Engineer: The target is a low molecular weight phosphotyrosine protein phosphatase from Dikarya: MSLKISVLFVCLGNICRSPMAEAVFRDEVQKAGVSDHFDIIDSCGTGAWHVGNLPDPRTVDVLTANGIYTEHLARKLKLTDFKKFDYVFAMDRSNLQNIKRVCPSDAKTQVALFGDYGSTGVSKIVEDPYYGGDDGFQLCYEQLVDFSRNFIQKVVR

The starting nanobody, numbered sequentially along the chain, is: QVQLQESGGGTVQPGGSLKLSCSAAPERSIYAYAMGWFRQAPGQEREFVAGISHLGRKTYYADSVKGRFTISRDNAMNAVYLQMNSVKAEDTAVYYCAATQSGIGLEKRENYAYWGQGTQVTVSS

The predicted pose of the binder on its target:
């Protein structure tokens, strides 16, 4: 019996950054041929404003331009997530603080910034692109590819 | 902002078939949207007919059309279709194509932000 890793990506609204992180990570796992090392790959938000919504059209545009498709609907972070997931990754430091505020003291879950896996010269913070132009979404995509590849390399022997 | 245009309306005999098309302007891909067809007869409120998820894997139908109408989408052609079979006089209406960013409640008119101009379907013998 092999141990499988479950990974959860978290941002504020779960329409821009964390659905992109989820989709990119799933794609990188498939491209690396290591799908059998992972169980649940998902995303959620610290807020509930967009629950039930598709990802932001700009997130979908960047993903589809790279051949990546998602059926994710926005949802809020739940206490049961700390029982289901081995890793809970924040997009920025505000996300990280909000996750840590609700994380049970006895949880075995690793809660961290996803950018902690970033290459030298790549910003660790995935900035919220919601109010910016389309370039912000492309930058997020590039960061998330880098973080995903490095994380996979580190946790898959 | 997605701009939608319906086509394919016309007159059809009861029991006949008609295919409606909804084209989105090329500036905005419909991949990001769930899509729906609504209809409005004179003196009636606009009612849900059919809905389809953004990847096309889930479809929804009003009870009045289930088994007779089929919604489909071709995201490469930036288009949504409504195949109307075994049409009835009660199907006479203006048919509207609409787009939503919601992944749930595709039957609810209030979830749709973008609408076409409508195309008339008349079922008469």
């Amino acid at each position: 019996m092999s141990l499988k890793i479950s990974v959860l990506f978290v941002c504020l609204g779960n329409i821009c950054r964390s659905p992109m992180a989820e989709a990119v990570f799933r794609d990188e796992v498939q491209k690396a041929g290591v799908s059998d090392h992972f169980d649940i790959i998902d995303s959620c938000g610290t807020g509930a404003w967009h629950v039930g919504n598709l990802p932001d059209p700009r997130t979908v545009d960047v993903l589809t331009a790279n051949g990546i498709y998602t059926e994710h609907l926005a949802r809020k972070l739940k206490l049961t997530d700390f029982k289901k997931f081995d890793y809970v990754f924040a997009m920025d430091r505000s996300n990280l603080q909000n996750i840590k505020r609700v994380c049970p003291s006895d949880a075995k879950t690793q809660v961290a910034l996803f950018g902690d896996y970033g290459s030298t010269g790549v910003s660790k913070i995935v900035e919220d692109p919601y109010y910016g132009g389309d370039d912000g979404f492309q930058l997020c995509y590039e960061q998330l590819v880098d973080f995903s590849r490095n994380f996979i390399q580190k946790v898959v022997r | 902002q997605v701009q939608l245009q319906e086509s394919g309306g016309g007159t059809v005999q009861p029991g006949g078939s008609l295919k409606l098309s909804c084209s989105a302007a090329p500036e905005r891909s419909i991949y990001a949207y769930a899509m729906g067809w609504f209809r409005q007869a004179p003196g009636q409120e606009r009612e849900f007919v059919a809905g389809i998820s953004h990847l096309g894997r889930k479809t929804y139908y009003a009870d009045s059309v289930k088994g007779r109408f089929t919604i489909s989408r071709d995201n490469a052609m930036n288009a949504v279709y409504l195949q109307m079979n075994s049409v009835k006089a009660e199907d006479t209406a203006v048919y509207y194509c609409a787009a939503t960013q919601s992944g749930i409640g595709l039957e609810k008119r209030e979830n749709y932000a973008y609408w076409g101009q409508g195309t008339q379907v008349t079922v008469s013998s």

Analyst: All structures and binding effects here are predictions from modelled interfaces, not measurements.

Engineer: If Y33W is made in the binder's CDR1, is the predicted binding stronger or weaker?

Analyst: Weaker. Binder Y33 only grazes the target's L54 and P57, and with tryptophan the model finds no reliable binding position. The larger ring may be hard to accommodate at this edge of the interface.

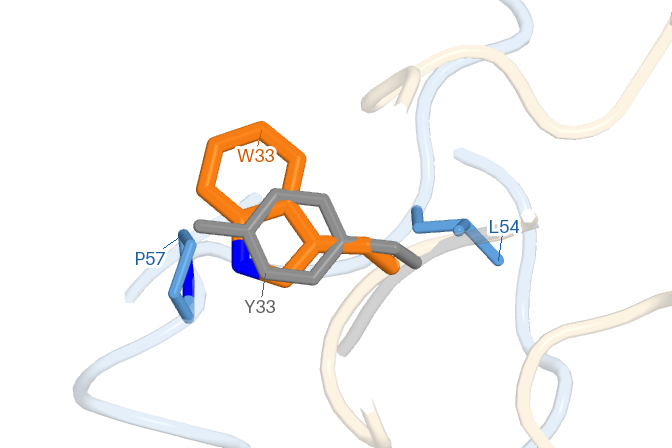
Y33W is shown by target L54 and P57, with the old side chain gray, the new one orange and target residues blue. Here and below, any dashes link polar atoms that lie close in one sampled model; the discussion ignores those that don't recur across predictions.

Engineer: How does G103Y, in CDR3, look in the predictions?

Analyst: Very poor; binding deteriorates sharply. Binder G103 makes a backbone-to-backbone hydrogen bond with target G52, whereas the tyrosine candidate has no dependable placement. Glycine permits close approach and unusual backbone angles, either of which this bond may need.

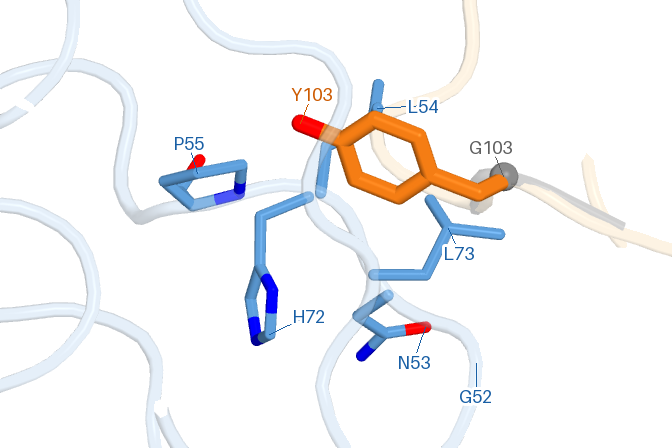
G103Y is laid onto the earlier design's pose, near target G52, L54 and L73.

Engineer: Do Q101R, S102Y and I104Y together weaken predicted binding?

Analyst: Yes, they do. In CDR3, Q101 pairs its backbone with target L54 and rests against P57. Binder S102 brushes target G52, N53 and L54, while I104 brushes G52 and L73. With all three replaced, the docking becomes uncertain. Bulkier side chains could disturb the loop, but no single change can be blamed.

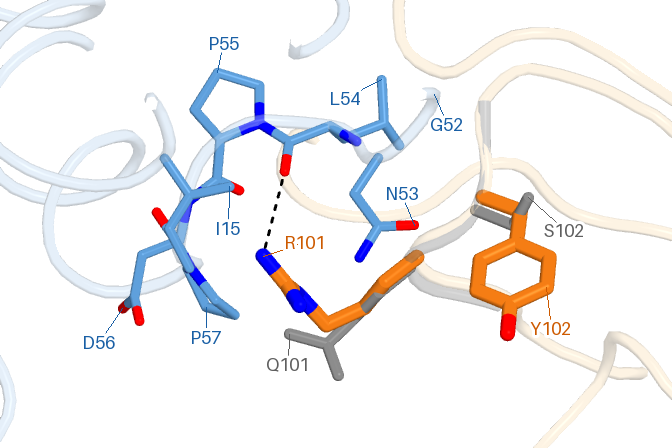
Q101R and S102Y appear alongside target G52, N53, L54 and P57.

Engineer: Give a verdict on Y31G, Y33W and L55I: tighter, looser or the same predicted binding?

Analyst: Looser. Binder Y31 lies against target T64 and Y69, and L55, in CDR2, against target Y69 and E71. Glycine removes the ring, isoleucine moves a branch nearer the backbone, and no convincing complex emerges. Y33W is already unfavorable alone, so this says little about the other two.

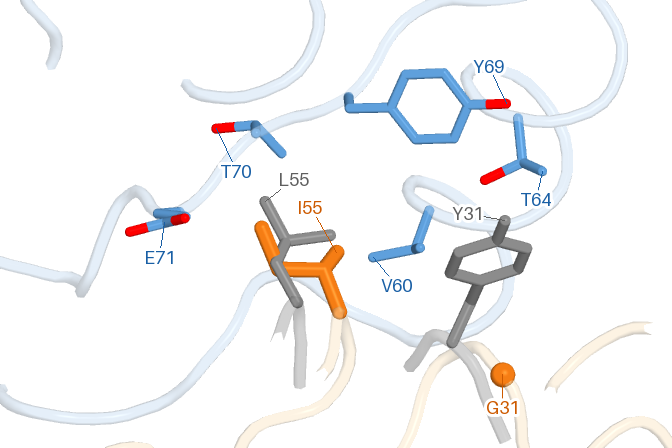
L55I and Y31G are shown with target T64, Y69 and E71.

Engineer: With H54Y, Q101R and K108P, would you expect a stronger or weaker binder?

Analyst: Much weaker, by prediction. The binder's H54, in CDR2, packs against the target's L54 and E71 and hydrogen-bonds to the backbone of T70. Binder Q101 also touches the target, while K108 has no consistent contact. The candidate finds no settled position. Tyrosine might not fit that hydrogen bond, or proline might reshape CDR3, but the effects are inseparable.

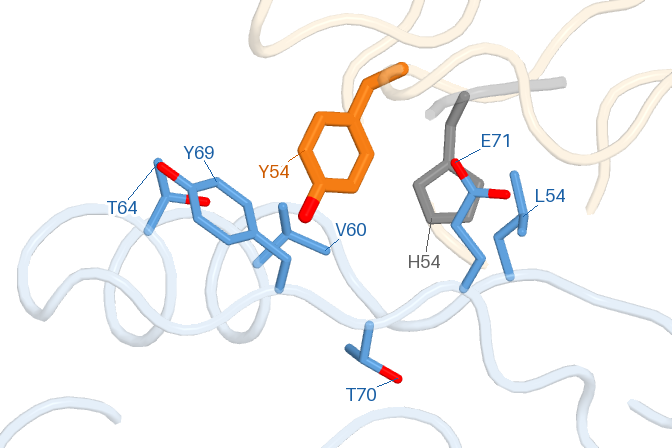
H54Y is shown near target L54, T70 and E71.

Engineer: How does Y33I with S102I look for modelled binding?

Analyst: Promising: binding improves, and this becomes the parent sequence. The new side chains explain little, since I33 only skims target L54 and I102 skims G52 and N53. Elsewhere, binder R28 gains packing against target P57 and R58, plus a salt bridge to D134. The benefit may come indirectly, from a shift in how CDR1 sits.

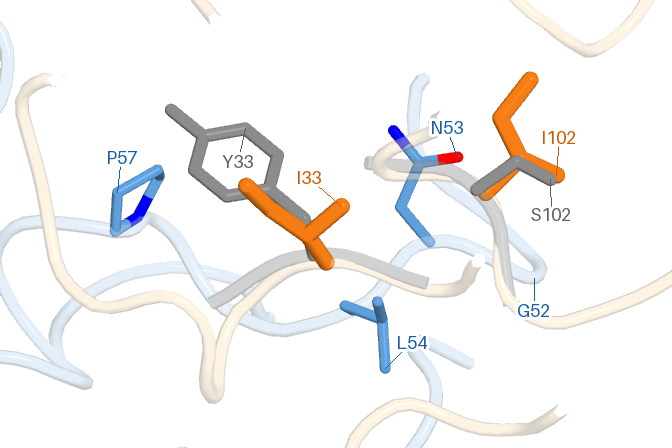
S102I and Y33I are drawn with target G52, N53, L54 and P57.

Engineer: Does combining A32G, Q101R and I104L weaken binding in the model?

Analyst: Yes, greatly. In the parent sequence, A32 nestles against target P57 and V60, Q101 bonds to the target's L54 backbone, and I104 leans on G52. Afterwards the binder cannot be placed with confidence. Losing alanine's methyl group could cost a snug nonpolar contact. Q101R now features in three losing candidates, though never alone.

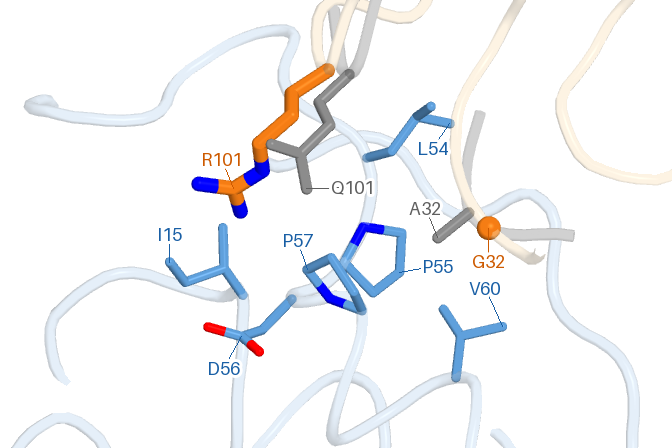
Q101R and A32G are shown beside target L54, P57 and V60.

Engineer: What is the predicted verdict on H54N: tighter, looser or the same?

Analyst: Far tighter, so it joins the parent sequence. Asparagine keeps histidine's packing on target L54 and its hydrogen bond to the T70 backbone, but drops the contact with E71. A smaller amide may make that bond with less crowding. That is an inference, since no new contact accounts for the gain.

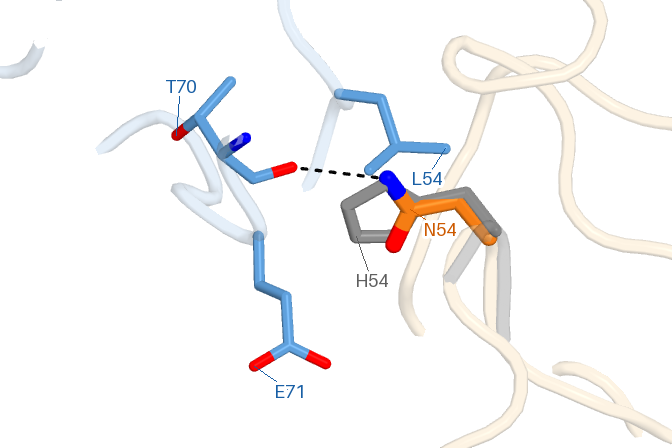
H54N is shown among target L54, T70 and E71.

Engineer: If I102S restores the original serine, is the computed binding stronger or weaker?

Analyst: Neither; it is comparable, and the parent sequence keeps I102. Isoleucine lightly touches target G52 and N53, and serine does likewise while also grazing L54. Such glancing contacts probably explain why polar and nonpolar both work here. The earlier paired gain does not seem to need I102 in this background.

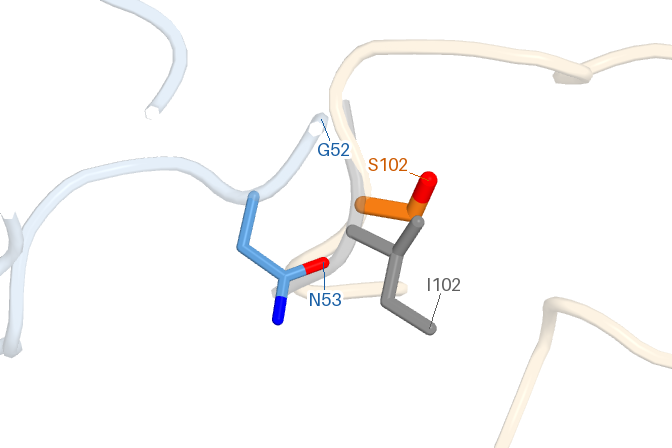
I102S appears next to target G52 and N53.

Engineer: How do the predictions look for Y31L with G103R?

Analyst: Very poor; binding falls steeply. The parent sequence has Y31 against target T64 and Y69, and G103 bonded to G52, but this candidate yields no trustworthy arrangement. Given the G103Y result, I suspect the loss of glycine, although leucine's share is unknown.

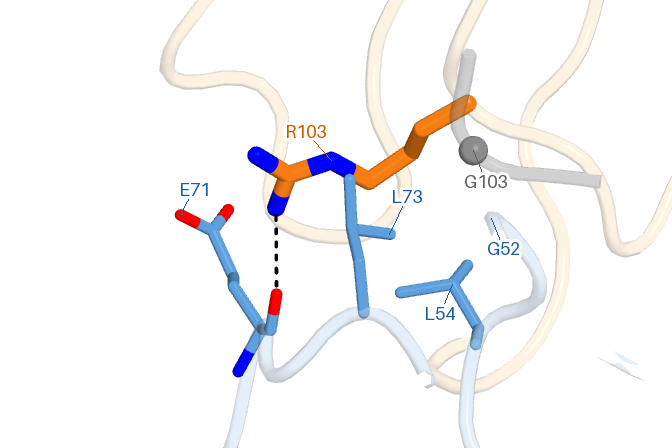
G103R is drawn with target G52, L54, E71 and L73.

Engineer: Does the combination of Y31I, I33Y and K58R weaken predicted binding?

Analyst: No, it strengthens it, and all three enter the parent sequence. Binder I31 keeps the contact with target Y69 but gives up T64. Restored Y33 packs on target P57, where isoleucine only brushed L54. In CDR2, K58 has no stable contact, whereas R58 forms a salt bridge with target E71.

Meanwhile, binder R28 loses its contacts with target R58 and D134, and binder S29 loses a backbone hydrogen bond to D61. Arginine's broad charged tip suits a glutamate, and an aromatic ring suits proline, so these may outweigh the losses. None of the three is isolated, however.

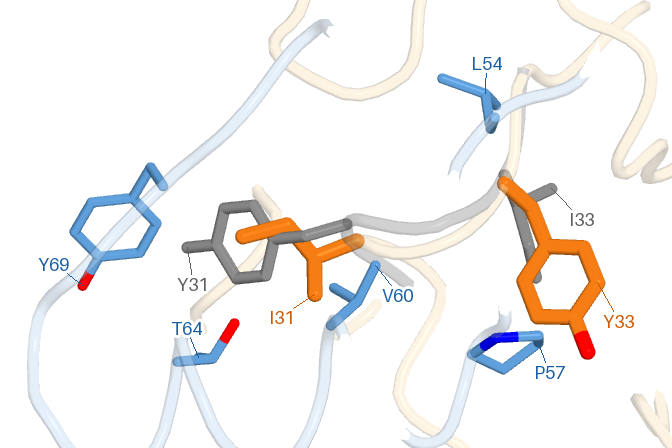
Y31I and I33Y are shown with target L54, P57, T64 and Y69.

Engineer: Give the model's verdict on G103I: tighter, looser or the same?

Analyst: Looser. Isoleucine does pack against target L54 and L73, but the backbone hydrogen bond to G52 disappears. Added nonpolar contact apparently cannot make up for the close backbone fit that glycine allows.

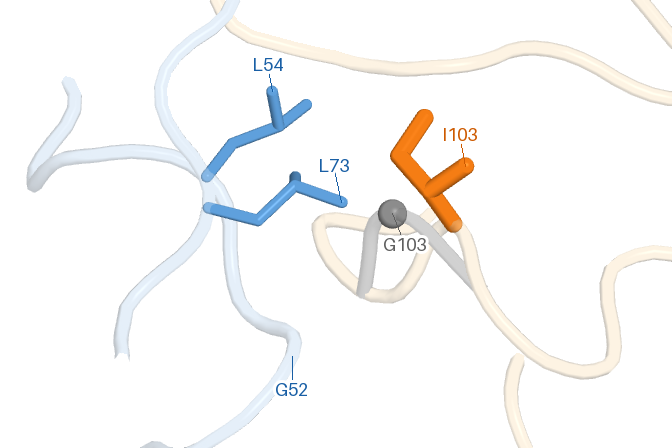
G103I is shown near target G52, L54 and L73.

Engineer: Would S53A with G103K be predicted to bind more strongly or more weakly?

Analyst: Far more weakly. Binder S53, in CDR2, only just reaches target E71, while G103 supplies the bond to G52. With both changed, the model reaches no firm docking. Lysine is the likelier cause, as every replacement of that glycine has fared worse, but alanine is not tested separately.

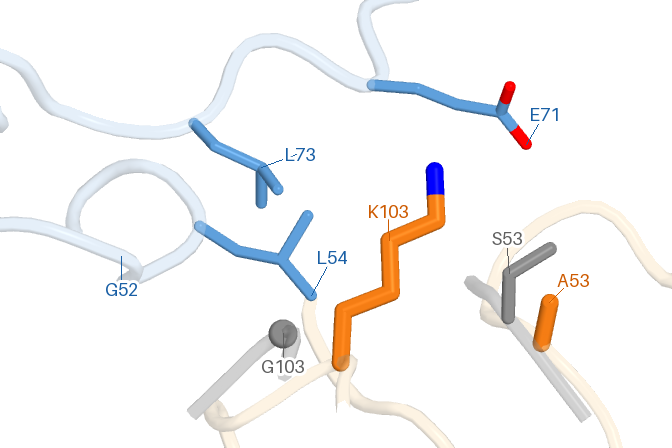
G103K and S53A appear with target G52, L54, E71 and L73.

Engineer: How does S53R look for predicted binding?

Analyst: Unremarkable, with binding about unchanged, so the parent sequence keeps serine. Arginine grazes target E71, as serine does, and also L73, without forming a salt bridge. Binder R57 and R58 already pair with E71, which may leave little for another positive charge to do.

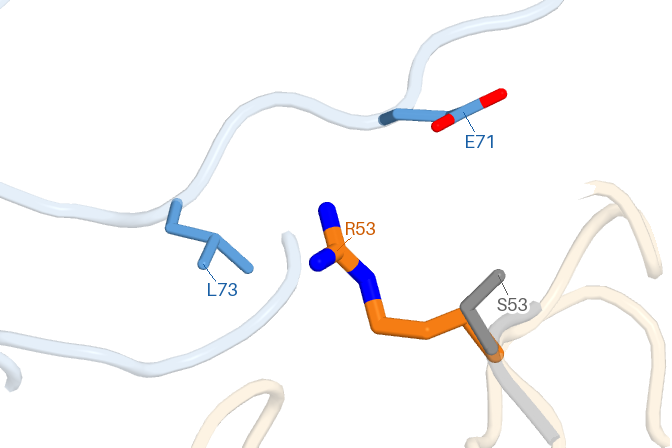
S53R is shown beside target E71 and L73.

Engineer: Does T100D, in CDR3, weaken computed binding?

Analyst: Yes, severely. Binder T100 makes only faint contact with target L54, yet the aspartate candidate has no credible binding position. That small contact does not explain so large a loss. The charge may be poorly tolerated there, or threonine may help shape the loop.

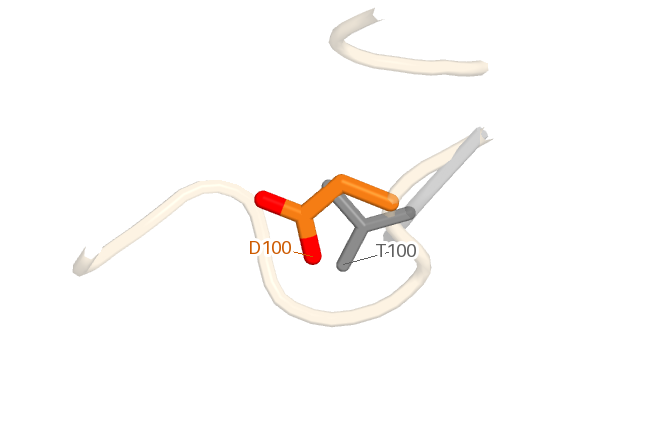
T100D is laid onto the earlier design's pose, with no target residue close enough to be drawn.

Engineer: Which design comes out best overall?

Analyst: The current parent sequence, which differs from the start by Y31I, H54N, K58R and S102I. It has a confidently modelled interface and far better predicted binding: QVQLQESGGGTVQPGGSLKLSCSAAPERSIIAYAMGWFRQAPGQEREFVAGISNLGRRTYYADSVKGRFTISRDNAMNAVYLQMNSVKAEDTAVYYCAATQIGIGLEKRENYAYWGQGTQVTVSS

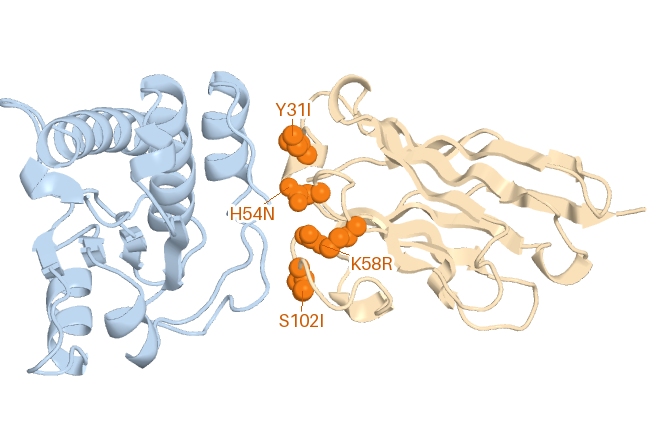
The final complex shows the target in pale blue, the binder in pale orange and side chains that differ from the start as orange spheres.

Engineer: What does this target want from a binder?

Analyst: The predictions favor close backbone pairing with the target's G52 to L54 loop, through binder G103 and Q101, with I104 packed alongside. At binder position 54 they favor a compact polar residue that can hydrogen-bond to the target's T70 backbone. Asparagine there gives the clearest single gain.

Nonpolar packing covers the neighboring surface: binder A32 on target P57 and V60, Y33 on P57, and I31 and L55 on Y69. Arginines meet the target's acids, with R28 on D61 and both R57 and R58 on E71. These contacts describe the best model, though most are not tested individually.

Binder positions 53 and 102 tolerate the single changes tried, with no predicted gain. The predictions argue against replacing G103, even for extra packing, and against tryptophan at 33 or aspartate at 100. Q101R also warrants caution, although it appears only in combinations.